# Side chains at the interface of a minibinder and bleomycin resistance protein

The target is the bleomycin resistance protein from Ferrovibrio.

Target sequence: MPAIAILPSANLDRTAAFYRRLGFDRQNRYPDYLVIVRDEFELHFADCSSAAPILLEPKNSMSACYFRCQDADKLHAEWQALGLPRFSAIEDRPWGLREFHFADPDGNLVRVGHQIG

Starting minibinder: GEEEMKKRVKRFAKGASKVLKEEGASEKAIKKIVKDYKKRVKRIRQRSGGASLSNLVLLIIFIAAMKKELPDELFKRVVRRLLADVKNGKFDHH

Predicted structure:
Amino acid sequence: MPAIAILPSANLDRTAAFYRRLGFDRQNRYPDYLVIVRDEFELHFADCSSAAPILLEPKNSMSACYFRCQDADKLHAEWQALGLPRFSAIEDRPWGLREFHFADPDGNLVRVGHQIG
Amino acid sequence: GEEEMKKRVKRFAKGASKVLKEEGASEKAIKKIVKDYKKRVKRIRQRSGGASLSNLVLLIIFIAAMKKELPDELFKRVVRRLLADVKNGKFDHH
Repeated sequence: MPAIAILPSANLDRTAAFYRRLGFDRQNRYPDYLVIVRDEFELHFADCSSAAPILLEPKNSMSACYFRCQDADKLHAEWQALGLPRFSAIEDRPWGLREFHFADPDGNLVRVGHQIG
Repeated sequence: GEEEMKKRVKRFAKGASKVLKEEGASEKAIKKIVKDYKKRVKRIRQRSGGASLSNLVLLIIFIAAMKKELPDELFKRVVRRLLADVKNGKFDHH
């Protein structure tokens, strides 16, 4: 059973807006929780606003997720003009994936890639 | 499955309650916090389609329950201790 990534967010509305720019147009917003979807990509966020200064300090970063896609080059090209934080070059990795990454406003690391071959 | 997740939810609450006691929270406050935490876990599991919740997510939920019941300085001390415990694997699956 695939695990769904549930990431911290200090501001669910800010998170929703950020990922809408990335094409996550299907969203369900609850008072303390957010679900966003683009194609088969699904992310969840739990509100951590009450302790964000402690939980989201860079040294305490614990959250990352990985999106397996059909064409990482297409997504990289689509998103490169958006000014995403820590937006990386796309490259081939030794473990057989062609991938890039970026950070969202809460410092969650998002990796995006496709299988080489 | 469902029974393993219930055990993990209870185990987290037990460990977090011990930290709360050590830091000086009243038994009354601890009981309120645990009750609210369990209610929030049920709600979030429903919204996630019954997803298995990580210890980080359980911590986030527990923190939300604590904020209502604790003065700010006690709240911050407990949050720091519980975060350290999560990072150090205290609540990891066995």

Every structure and binding effect described here comes from prediction, and none from measurement.

## The helical face and its connecting loop

Round 1 makes two substitutions in the binder, R47K in helix 2 and I63Y in helix 3. The predicted interaction loses a great deal of strength against the starting design. K47 still lies against target Y30 and Y33 but lacks the salt bridge that arginine makes with target D32. Y63 keeps the contacts with target A51 and L55 and adds target C48, hydrogen bonding to its backbone. The lost bridge or the bulkier ring could be responsible, and the pair cannot tell us which. The starting design remains the parent sequence, meaning the best design so far, on which each round builds.

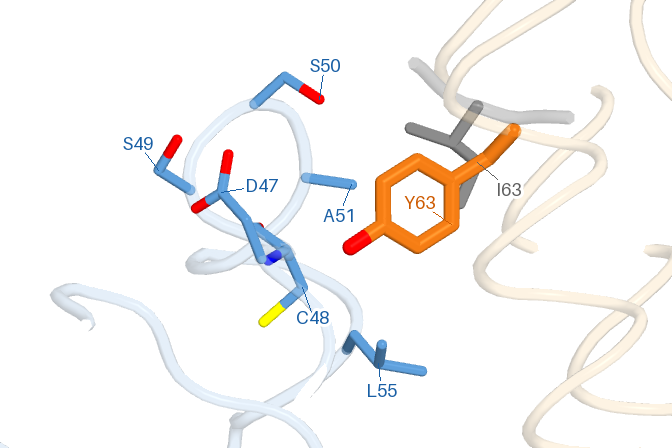
I63Y beside target C48, A51 and L55, with the old side chain in gray, the new one in orange and target residues in blue. These views use one predicted model apiece and draw its polar contacts as dashes; the description keeps to bonds found in a majority of the models.

Round 2 tries V57F in helix 3. This variant's affinity is estimated to be far lower than that of the parent sequence. Valine rests on target I6, while phenylalanine also reaches target Y33 and A46. Elsewhere, binder V79 loses touch with target A51, which suggests that fitting the ring in displaces another part of the binder.

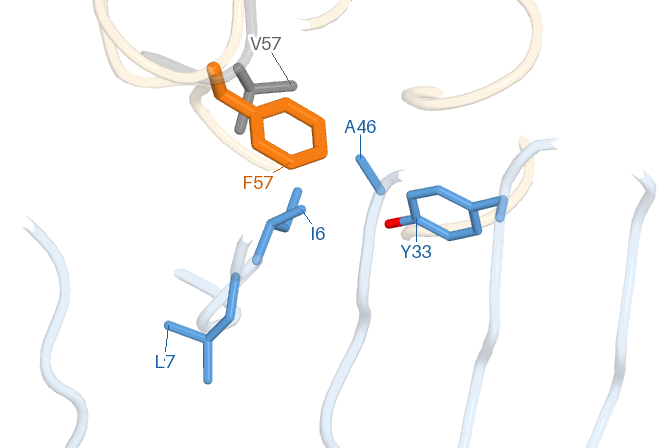
V57F with target I6, Y33 and A46.

Round 3 places L53P in the loop between helices 2 and 3. There is reason to expect that it weakens binding. Leucine only grazes target I6, and proline settles more fully against it. Proline also restricts the backbone, which may cost more than the closer contact returns.

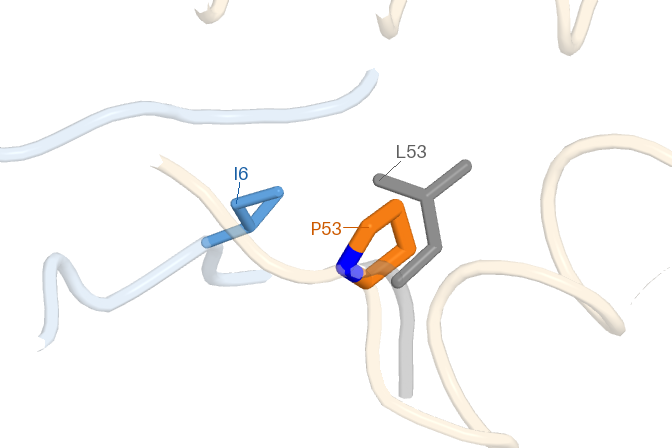
L53P next to target I6.

Round 4 combines I44L in helix 2 with K76L in helix 4. The computed result is weaker binding. L44 meets target Y33, as isoleucine does, but L76 nearly loses the contact that lysine makes with target I54. Lysine's long hydrocarbon stem may offer a reach that leucine lacks, although the altered branching at position 44 could matter too.

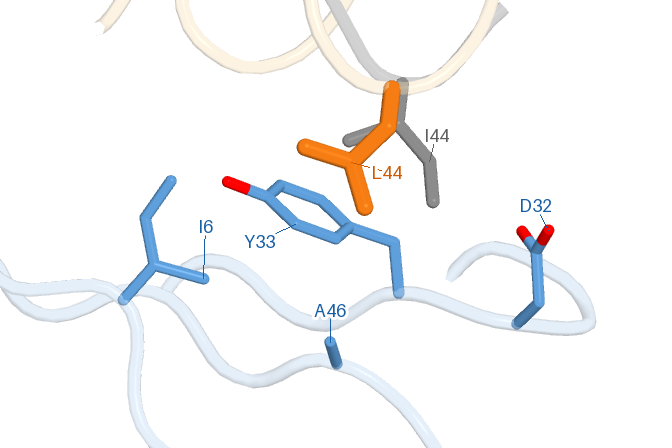
I44L among target I6, D32, Y33 and A46.

Round 5 makes I60L and A64G, both in helix 3. As a result, predicted affinity decreases. L60 holds on to target P8 but lets go of target C48, and G64 gives up alanine's faint contact with target S50. Leucine's shape may fit less well, and glycine tends to destabilize helices, so either could contribute.

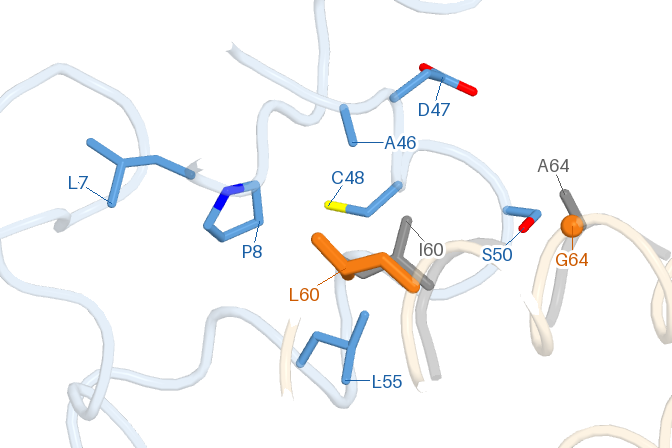
I60L and A64G with target P8, C48 and S50.

## The target's tyrosines and the surface near P8

Round 6 tries R47Y in helix 2. The upshot is a variant predicted to bind better. Tyrosine keeps the contacts with target Y30 and Y33, and its ring plausibly suits these aromatic neighbors. Position 47 loses its salt bridge to target D32, but binder R40 now forms one, while binder L83 slips away from target I54. The lysine of round 1 brings neither a ring nor a replacement bridge, though its companion substitution clouds the comparison. R47Y is carried forward into the parent sequence.

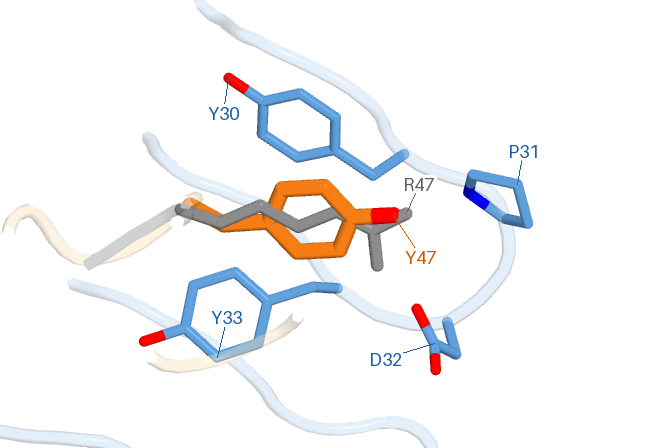
R47Y alongside target Y30, P31, D32 and Y33.

Round 7 introduces L56F in helix 3. The modelled interaction keeps about the strength of the parent sequence. In the current parent, L56 touches target M62, whereas F56 touches target P8 instead. Exchanging one nonpolar contact for another appears to be an even trade, and leucine stays.

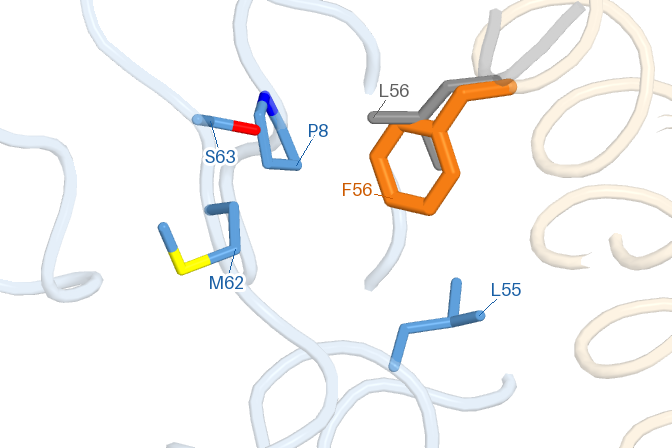
L56F with target P8, L55, M62 and S63.

Round 8 pairs S48R in helix 2 with L56Y. Affinity is estimated to be lower than that of the parent sequence. R48 adds target I6 to serine's contact with target Y33, and Y56 spans target P8 and M62. These added contacts do not explain the decline. One possibility is the cost of drawing a charge or a hydroxyl out of water and against nonpolar surface.

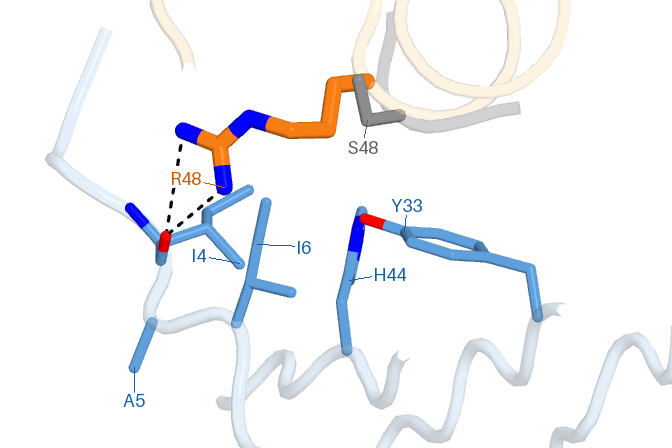
S48R near target I4, I6, Y33 and H44.

## Helix 4 beside target N60

Round 9 makes K87Q in helix 4. There is reason to expect binding that is neither stronger nor weaker. Lysine hydrogen bonds to target N60 and the backbone of target K59, and leans on target M62. Glutamine replaces all this with a hydrogen bond to the backbone of target N60. Polar contacts compete with water, which may be why rearranging them matters little. The parent sequence keeps K87.

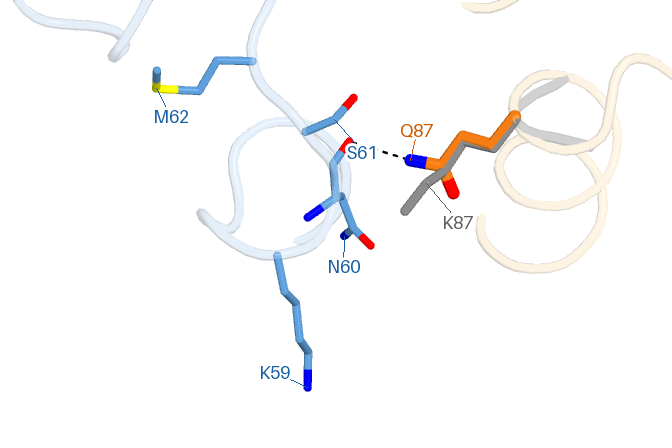
K87Q beside target K59, N60, S61 and M62.

Round 10 repeats K87Q together with E3K in helix 1. Binding is computed to be essentially unaltered. Position 3 has no lasting contact with the target with either charge, and Q87 again bonds to the backbone of target N60. The bridge from binder R40 to target D32 disappears, as does the contact between binder L56 and target M62, hinting that neither is essential. Neither substitution is kept.

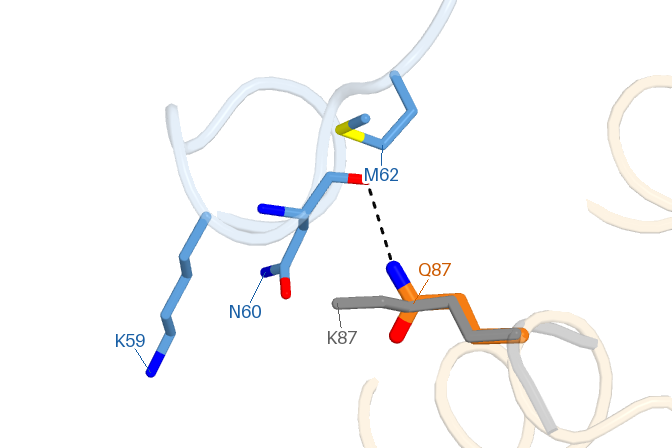
K87Q with target K59, N60 and M62.

## The loop and the surrounding helices

Round 11 returns to the loop with L53I. Predicted affinity decreases as a result. Both isomers merely brush target I6, so the contacts offer no explanation. Isoleucine branches closer to the backbone and may suit the loop's shape less well.

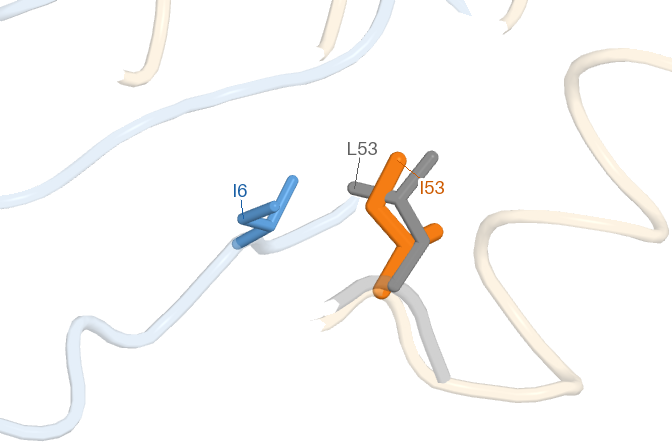
L53I next to target I6.

Round 12 tries L53E at the same position. In short, the variant is expected to bind worse. Glutamate makes fuller contact with target I6 but brings a charge to a nonpolar neighbor. With proline, isoleucine and glutamate all falling short, leucine may matter more for supporting the binder's loop than for touching the target.

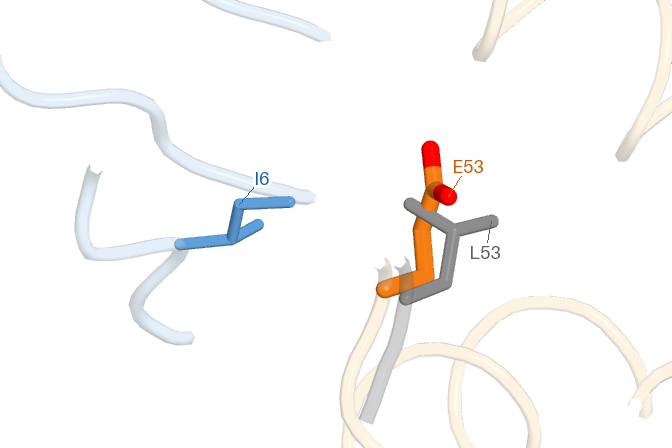
L53E next to target I6.

Round 13 shortens side chains in helices 2 and 4 with I44A and R80A. The predicted interaction loses much of its strength against the parent sequence. A44 scarcely reaches target Y33, and A80 no longer holds target I54. The effect spreads, as binder S48 also leaves target Y33 and binder K76 leaves target I54. The larger side chains probably help seat their helices, though the loss cannot be divided between them.

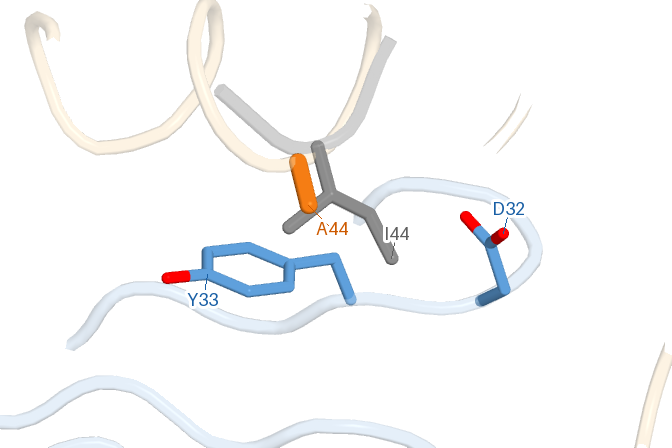
I44A facing target D32 and Y33.

Round 14 puts L83N into helix 4. Its affinity is estimated to be close to that of the parent sequence. Asparagine stays against target L55 but drops target N60, and binder L56 parts from target M62. Position 83 seems not to require a hydrophobic side chain, but with no gain the parent retains leucine.

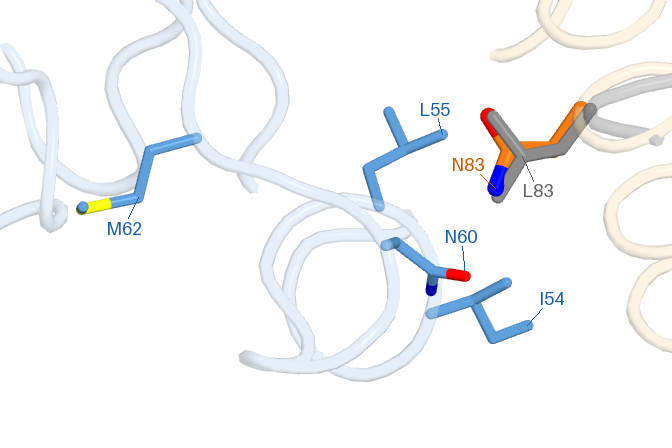
L83N among target I54, L55, N60 and M62.

Round 15 makes S48L in helix 2. There is reason to expect much weaker binding. Leucine keeps target Y33 and adds target H44, while target D32 gains a hydrogen bond from binder Y47 and loses its bridge to binder R40. That bridge also vanishes harmlessly in round 10, so crowding is the likelier cause. A need for a small residue here would also fit the S48R variant of round 8.

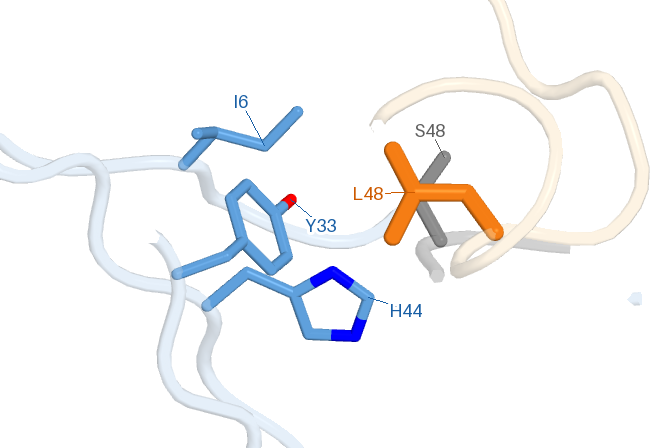
S48L with target I6, Y33 and H44.

Round 16 tests E3K alone. The calculation gives about the same binding. Neither glutamate nor lysine at this helix 1 position engages the target steadily, in agreement with round 10. The parent sequence still differs from the start only by R47Y.

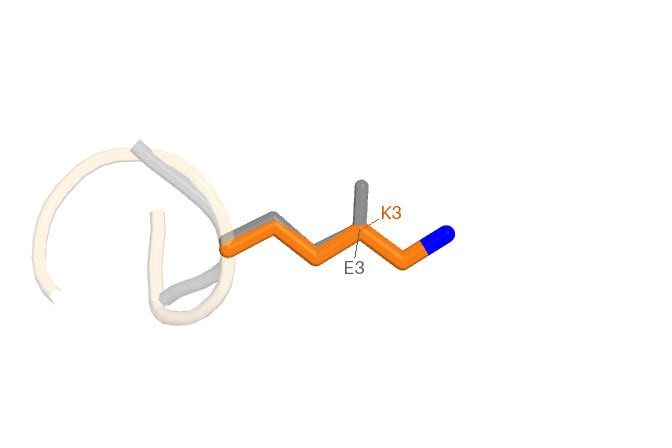
E3K, with no target residue close enough to be drawn.

## Around target I6 and P8

Round 17 combines A51L in the binder's loop with L56F. As a result, predicted affinity increases. Where alanine only skims target I6, leucine nestles against target I4, I6 and H44. F56 adds target P8 to the contact with target M62, and binder I44 picks up target D32. Since L56F alone is neutral in round 7, the gain appears to depend on A51L, plausibly because leucine covers a largely nonpolar patch that alanine leaves open. A51L is not tested alone, so the two may also cooperate. Both enter the parent sequence.

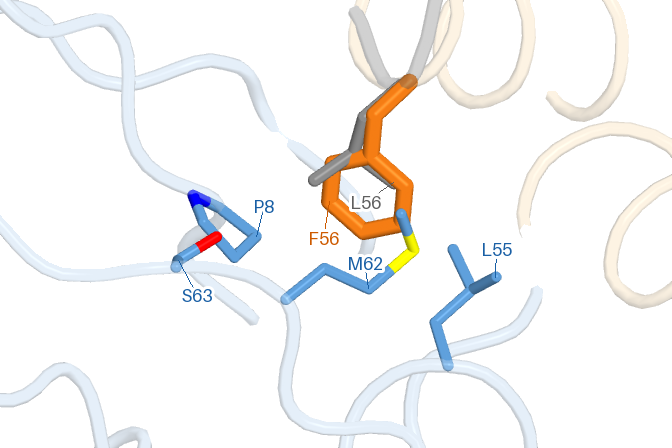
L56F beside target P8, L55, M62 and S63.

Round 18 places I60P in helix 3. Put plainly, the variant is predicted to bind far worse. In the current parent, I60 lies across target P8, A46 and C48. Proline retains only target C48, and binder F56 loses target P8 as well. Proline lacks the backbone NH that a helix uses for hydrogen bonding, so it probably distorts the helix besides covering less surface. I60 stays.

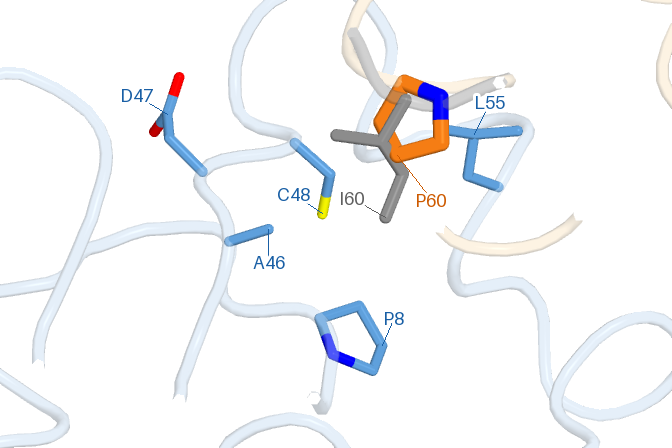
I60P with target P8, A46 and C48.

## The interface as a whole

The best design carries R47Y, A51L and L56F. It is predicted to bind far better than the starting design, and its interface is modelled with confidence.

Final sequence: GEEEMKKRVKRFAKGASKVLKEEGASEKAIKKIVKDYKKRVKRIRQYSGGLSLSNFVLLIIFIAAMKKELPDELFKRVVRRLLADVKNGKFDHH

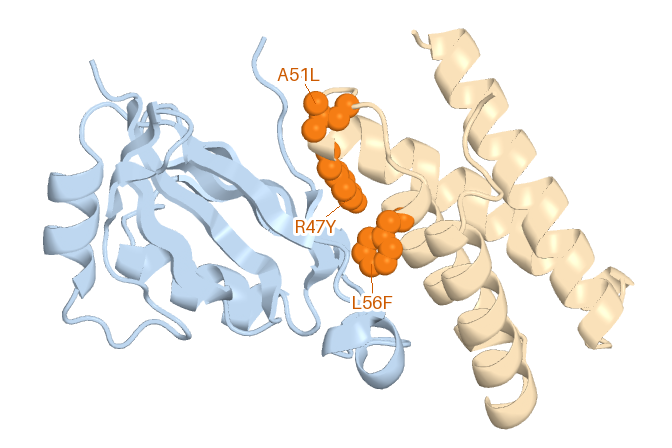
The whole final complex, with the target in pale blue, the binder in pale orange and the side chains that differ from the start as orange spheres.

The predictions favor a binder that covers the target's aromatic and nonpolar surfaces with side chains of closely matched size. In helix 2, that means tyrosine at 47 against target Y30 and Y33, isoleucine at 44 and a small serine at 48, with binder R40 and R43 supplying positive charge near target D32. In the loop, they favor keeping leucine at 53 and placing leucine at 51 over target I4, I6 and H44, together with phenylalanine at 56 in helix 3 over target P8 and M62.

The rest of helix 3 fares best with its branched aliphatic residues: V57 on target I6, I60 across target P8, A46 and C48, and I63 on target A51 and L55. Binder K67, F75 and V79 cover target S50 and A51 between them, and the long side chains of binder K76 and R80 reach target I54. The preferences at 44, 63, 76 and 80 rest on paired substitutions and are less certain. Binder positions 3, 83 and 87 tolerate the replacements tried.

The predictions disfavor bulk at binder positions 48 and 57, proline at 53 or 60, and trimming 44 and 80 together. Several variants touch more of the target yet are expected to bind less tightly, so added size seems to help only where the target leaves room for it.